# Nanobody variants against an ABM domain-containing protein from Methylobacteriaceae

Target sequence: MKHLTVIECPIVFPGENEFGASSIDMLPRLGIAGGLESRHIRVLDERIIAVCIWRSSFCAKLFFDTAWHERAASLWGEAYQIRFEAIENASAA

Starting nanobody, numbered sequentially rather than by an antibody scheme: QLQLVESGGGLVQAGGSMRLSCAASRNISGDEVGWHRQAPGKQRELVAKILASRTYFADSVKGRFTISRDNTKNTVYLQMNSLKVEDTAVYYCAAIDFQEAERYWGQGTQVTVSS

Here is the predicted structure of the unmutated complex.
């Protein structure tokens, strides 16, 4: 069953923290993140919204593991949201 | 593919001003665009970035440089004021295409600040 993740986070540039990390570096990359099938990114005034479609919930959870959340909290504090949803209409075909 | 072409570089006396342009081959309103510079014998360093309403400046240029974007011309500008000899470098435009997670570089433009 395919899986949707929606990430909303602040814009953080590499030079704004001691680790050189940025908001874009935190996002899954096509061809790198296992099981990532598509992603769409919209940039709003001070925030990024990324919508990702995964082959399965397992692939999404492997990417958004404990270490990922620790890095996210270090970079964004509490100012990010991530939502996971199963894509049920993919099973009806 | 995204192509970036820098222009506006040249020779300027210390204390002077110069504006660099980075013209893109497509709309870049949703992309991160920035300027990097590389002085002889030094590592390339980030100078400024713009994404949506957010901007970033390296400490060495804060208060002297500004960055802006004209989305109708697909162009990003770096306005450099109060130039110092230490600002002498090749300035490169760089952009990140968020959909492809790819970084693109221009060919660079030379800025030389004479005392």

Nothing was tested at the bench, and all structures and effects on binding are computed predictions.

## 1. R54L

Predicted binding was essentially unchanged by R54L in CDR2. The starting nanobody could not be placed reliably on the target, whereas in the variant Leu54 lay against target Ile11, Phe13 and Glu46. Leucine plausibly suited that partly hydrophobic patch, but it brought no advantage, and the starting design remained the template.

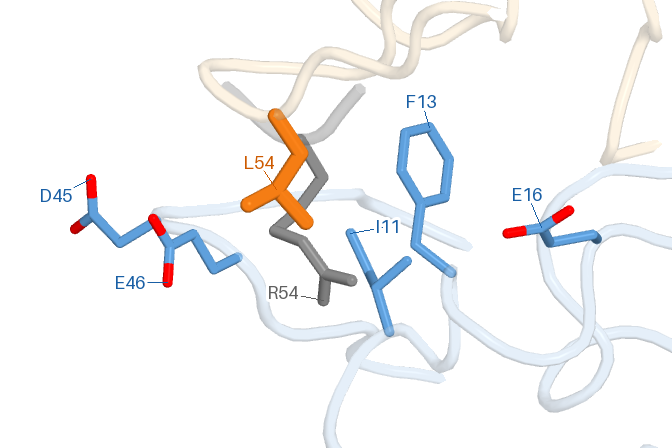
R54L, with the old side chain in gray, the new one in orange, and target Ile11, Phe13, Glu16, Asp45 and Glu46 in blue. Only one of the repeated predictions is pictured each time, with dashes for its possible hydrogen bonds; only those that persist from model to model count as bonds in the text.

## 2. Q99W

The CDR3 swap Q99W was predicted to impair binding and was dropped. A flexible polar amide gave way to a bulky aromatic ring. Neither design had a dependable binding position, so contacts could not explain the loss.

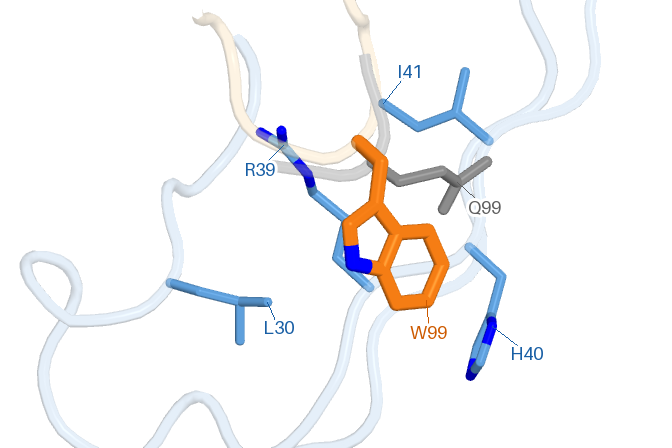
Q99W with target Leu30, Arg39, His40 and Ile41.

## 3. S53N/Y56M

S53N/Y56M came out level with the template in the prediction and was not kept. In CDR2, a small hydroxyl side chain became an amide and an aromatic ring became a flexible thioether. The interface stayed uncertain.

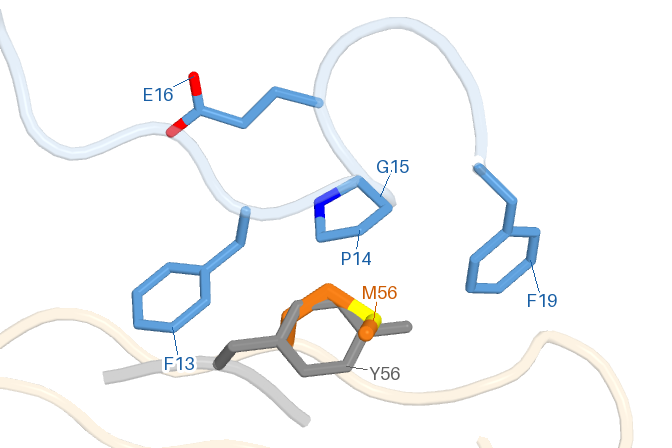
Y56M with target Phe13, Pro14, Gly15, Glu16 and Phe19.

## 4. E32Y/Y56F

Pairing E32Y with Y56F made no appreciable difference to predicted binding. CDR1 traded a negative charge for a large aromatic group and CDR2 lost a hydroxyl, yet the nanobody still found no clear placement. The template stood.

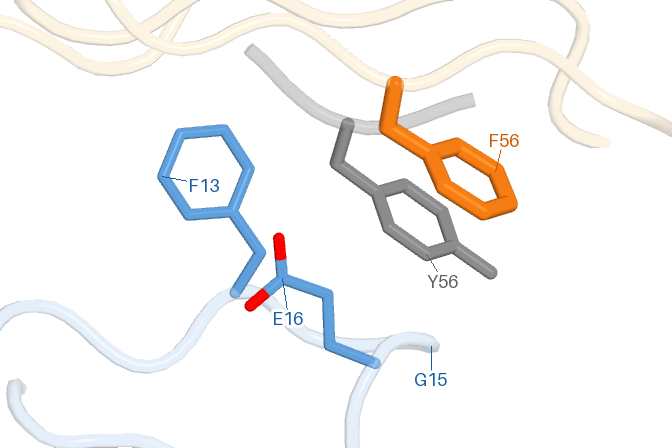
Y56F beside target Phe13, Gly15 and Glu16.

## 5. S53W/Y56I

Predicted binding was reduced by S53W/Y56I, which was set aside. CDR2 gained bulk at position 53 and a branched aliphatic chain at 56. Without trustworthy contacts, the loss could not be traced to either swap.

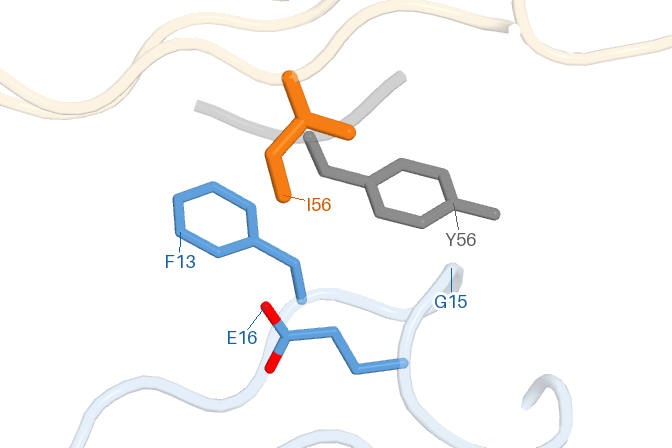
Y56I beside target Phe13, Gly15 and Glu16.

## 6. I96L/Q99F

The CDR3 variant I96L/Q99F came out behind in the prediction and was discarded. Its interface was unresolved. As in variant 2, an aromatic ring replaced binder Gln99, which suggested that rings fit poorly there, although Leu96 may have contributed.

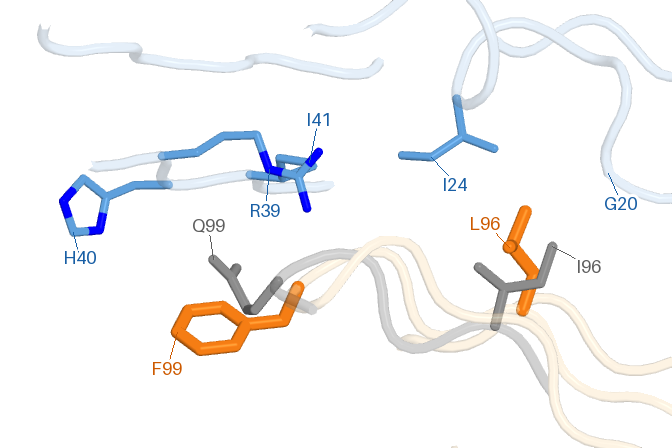
I96L/Q99F with target Gly20, Ile24, Arg39, His40 and Ile41.

## 7. L51I/A52D

L51I/A52D was predicted to weaken binding, so neither swap was kept. The pair moved a side-chain branch closer to the CDR2 backbone and put a negative charge next door. No reliable contacts showed which change mattered.

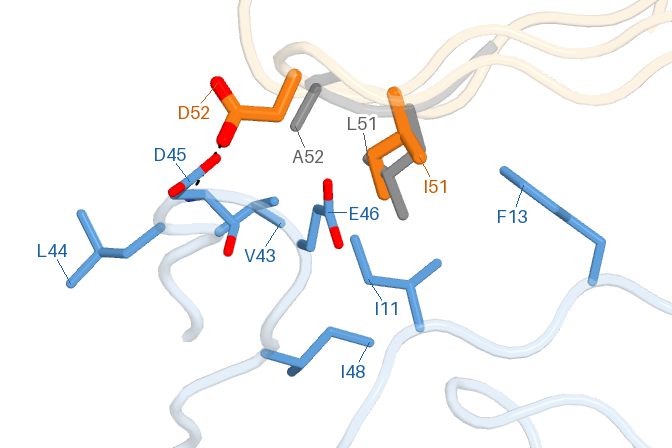
L51I/A52D with target residues including Ile11, Phe13, Val43, Asp45 and Glu46.

## 8. I96V

I96V left predicted binding about where it was. Trimming one carbon from this CDR3 side chain did not settle the nanobody on the target, and the starting design stayed the template.

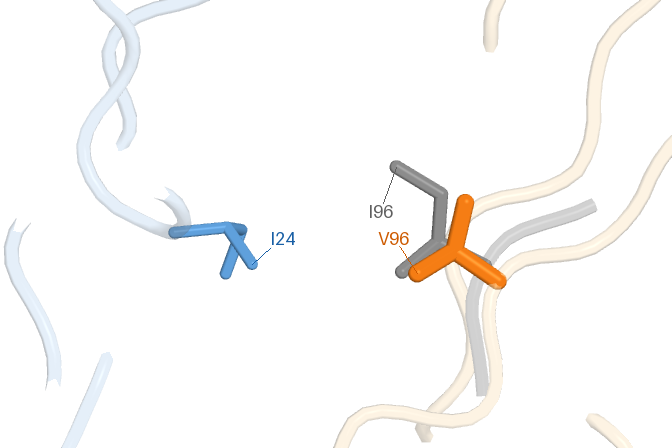
I96V with target Ile24.

## 9. D31F/A101D

D31F/A101D was predicted to improve binding and became the template. The previously unplaced nanobody now took a defined position, in which Asp101 of CDR3 formed a salt bridge with target Arg29. Phe31 in CDR1 made no consistent contact with the target.

The charge pair, which alanine could not form, was the most visible explanation. However, the swaps came together, and removing the charge at binder position 31 or reshaping that loop may also have helped.

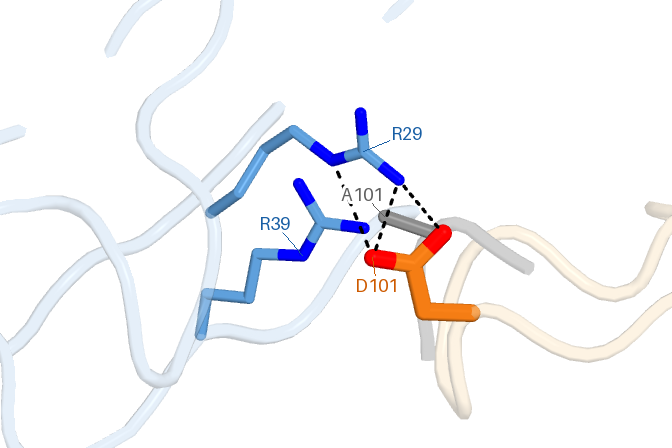
A101D with target Arg29 and Arg39.

## 10. R54V/I96F

R54V/I96F roughly tied with the new template in the prediction and was not adopted. Binder Arg54 had rested against target Ile11, Phe13 and Glu46 and hydrogen-bonded to the Ile11 backbone. Val54 kept those neighbors without the bond. In CDR3, Phe96 reached target Ile24, whereas Ile96 had lacked a stable partner.

Elsewhere, binder Tyr56 gained a hydrogen bond to the backbone of target Gly15, and binder Phe98 met target Val43, but binder Asp59 drew near the like-charged target Glu16. The gains and costs may have canceled.

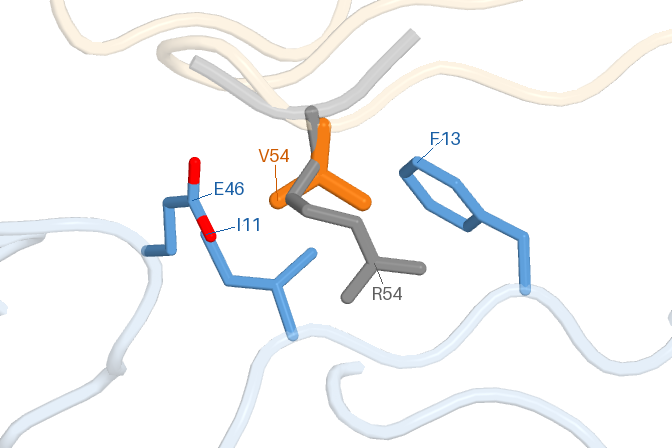
R54V with target Ile11, Phe13 and Glu46.

## 11. G30T

With G30T in CDR1, predicted binding was effectively unchanged. Binder Gly30 only grazed target Val43, and the larger threonine did no more, consistent with a position at the rim of the interface. Glycine was retained.

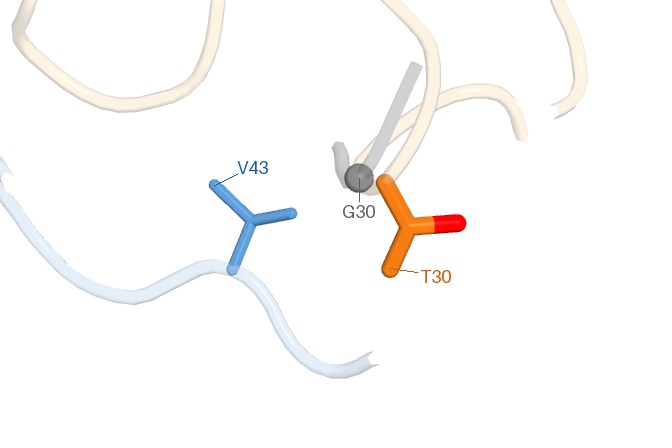
G30T with target Val43.

## 12. Q99F/D101Q

Q99F/D101Q came out far behind in the prediction and was rejected. In the template, binder Gln99 hydrogen-bonded to the backbone of target Arg39 and Ile41 and leaned on His40, while binder Asp101 paired with target Arg29. The variant no longer had a well-defined position on the target.

A phenylalanine side chain cannot make those hydrogen bonds, and neutral glutamine cannot form a salt bridge. CDR3 probably lost its polar anchoring, though each swap's share was unknown.

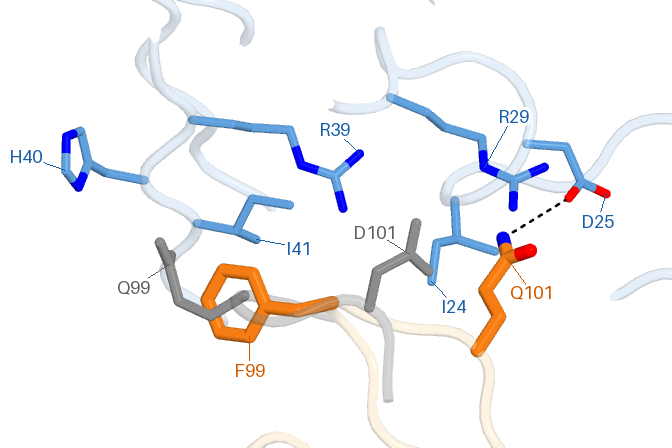
Q99F/D101Q with target residues including Arg29, Arg39, His40 and Ile41.

## 13. R54V/Y56H

Predicted binding was improved by R54V/Y56H, and both swaps entered the template. Val54 again gave up arginine's hydrogen bond while staying against target Ile11, Phe13 and Glu46. Binder Tyr56 had covered target Phe13, Gly15 and Glu16, whereas the smaller His56 touched only Phe13. Meanwhile, binder Glu32 settled against target Gly20 and gained hydrogen bonds to the backbone of Gly20 and Ala21.

Smaller CDR2 side chains may have let this target loop sit closer to CDR1. Since variants 1 and 10 had replaced Arg54 without benefit, His56 or the combination seemed the likelier cause, but Y56H was never tried alone.

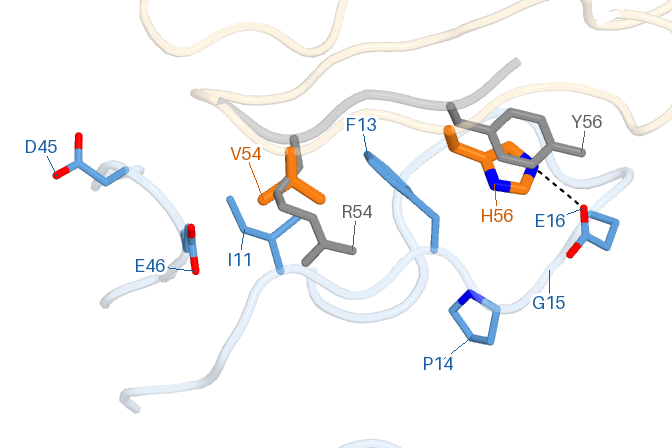
R54V/Y56H with target residues including Ile11, Phe13, Gly15, Glu16 and Glu46.

## 14. E32D/T55I

E32D/T55I was predicted to impair binding, leaving the template as it was. The shorter Asp32 kept the hydrogen bond to target Ala21 but lost hold of Gly20. Binder Thr55 had brushed target Phe13, and Ile55 made no lasting contact. In CDR3, Gln99 gained packing against target Ile41 but lost its bond to the Arg39 backbone. Lost hydrogen bonding may account for the result, though the two swaps were not separated.

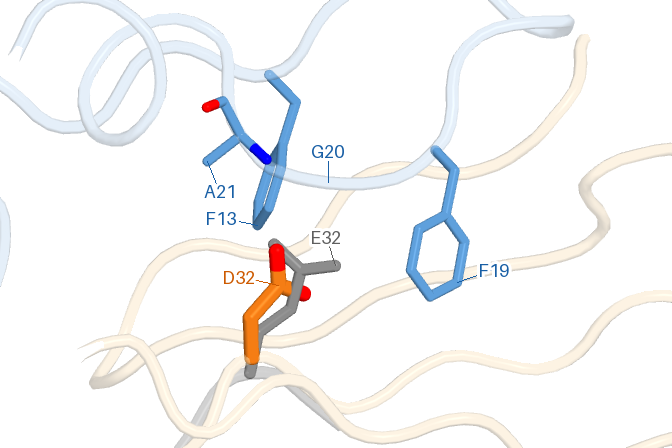
E32D with target Phe13, Phe19, Gly20 and Ala21.

## 15. E32L

The single swap E32L was predicted to strengthen binding greatly, and this variant became the template. Binder Glu32 had hydrogen-bonded to the backbone of target Gly20 and Ala21, whereas Leu32 nestled against Phe13, Phe19 and Gly20. The binder's framework residue Leu46 also gained contact with target Asn17 and Phe19, its backbone hydrogen-bonding to Asn17.

Binder Asp59 was no longer close to target Glu16, presumably easing repulsion. On the other hand, binder Ser53 lost a hydrogen bond to the backbone of target Asp45, and binder Arg103 left target Phe19.

The target's two aromatic rings probably favored a hydrophobic neighbor over a carboxylate, which is costly to strip of water. Tyrosine had brought no gain here in variant 4, but it is bulkier and came with another swap on an earlier template.

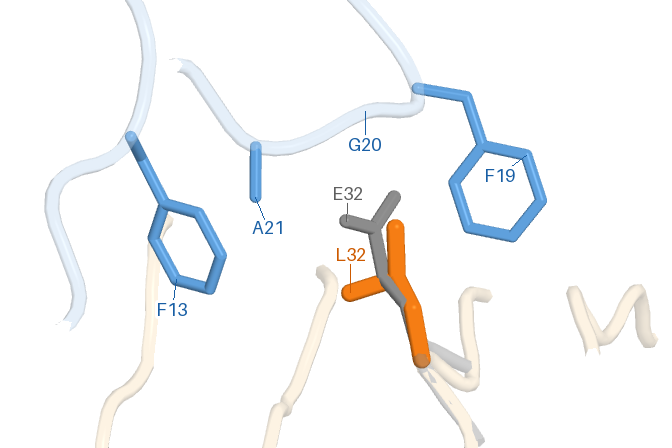
E32L with target Phe13, Phe19, Gly20 and Ala21.

## 16. K49L/F98R

Predicted binding was sharply reduced by K49L/F98R, and the pair was dropped. Lys49 in CDR2 had lain against target Phe13 and Phe19 while hydrogen-bonding to the backbone of Glu18 and Gly20. Leu49 preserved only the packing. In CDR3, Arg98 kept both phenylalanine's contact with target Ile24 and the bond from its own backbone to target Arg39. Binder Leu46 lost its bond to target Asn17 and its contact with Phe19, although binder Ser53 regained its bond to target Asp45.

Removing the lysine amine may have loosened the target loop. A new positive charge near target Arg39 could also have hurt, so neither swap could take sole blame.

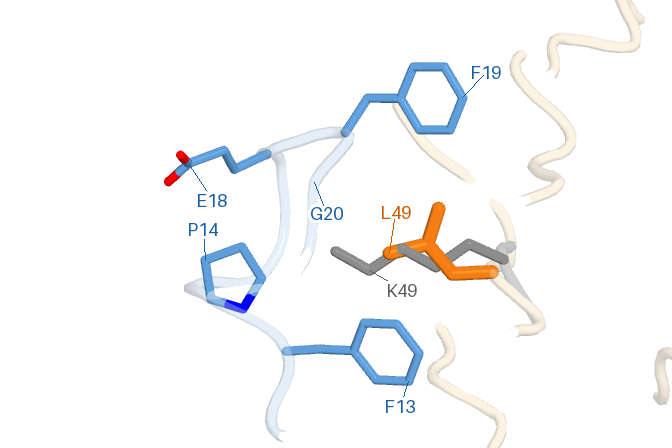
K49L with target Phe13, Pro14, Glu18, Phe19 and Gly20.

## The best design and what the target favors

Variant 15 was the best overall. It carried D31F/E32L/R54V/Y56H/A101D and came out far ahead of the start in the prediction, with a confidently modelled interface.

Final sequence: QLQLVESGGGLVQAGGSMRLSCAASRNISGFLVGWHRQAPGKQRELVAKILASVTHFADSVKGRFTISRDNTKNTVYLQMNSLKVEDTAVYYCAAIDFQEDERYWGQGTQVTVSS

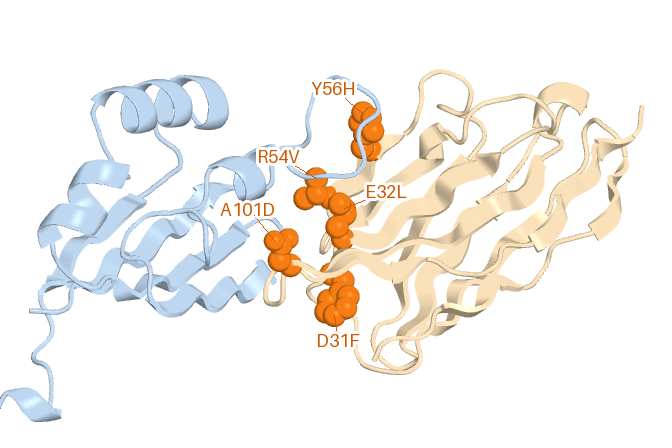
The whole final complex, with the target in pale blue, the binder in pale orange and side chains that differ from the start as orange spheres.

The predictions favored a largely hydrophobic cradle for the target loop bearing Phe13 and Phe19. Binder Leu32, the best-supported single swap, touched both rings. So did binder Lys49, which combined a long aliphatic stem with an amine that bonded to the loop's backbone. The binder's His36, Leu46, Ala94 and Ile96 surrounded target Phe19, while its Leu51, Val54 and His56 met target Phe13, with the leucine and valine also covering Ile11.

In CDR3, the predictions favored polar anchors: glutamine at 99 for the backbone of target Arg39 and Ile41, and an acid at 101 for target Arg29. Binder Phe98 added a hydrophobic contact with target Ile24.

The predictions argued against an acid at binder position 32 and against aromatic rings at 99. On the less certain evidence of paired swaps, they also discouraged removing the charge at 49 or 101 and putting arginine at 98. Extra contacts alone did not ensure better predicted binding, which appeared to depend on nonpolar side chains facing the target's rings and polar groups meeting its exposed backbone and Arg29.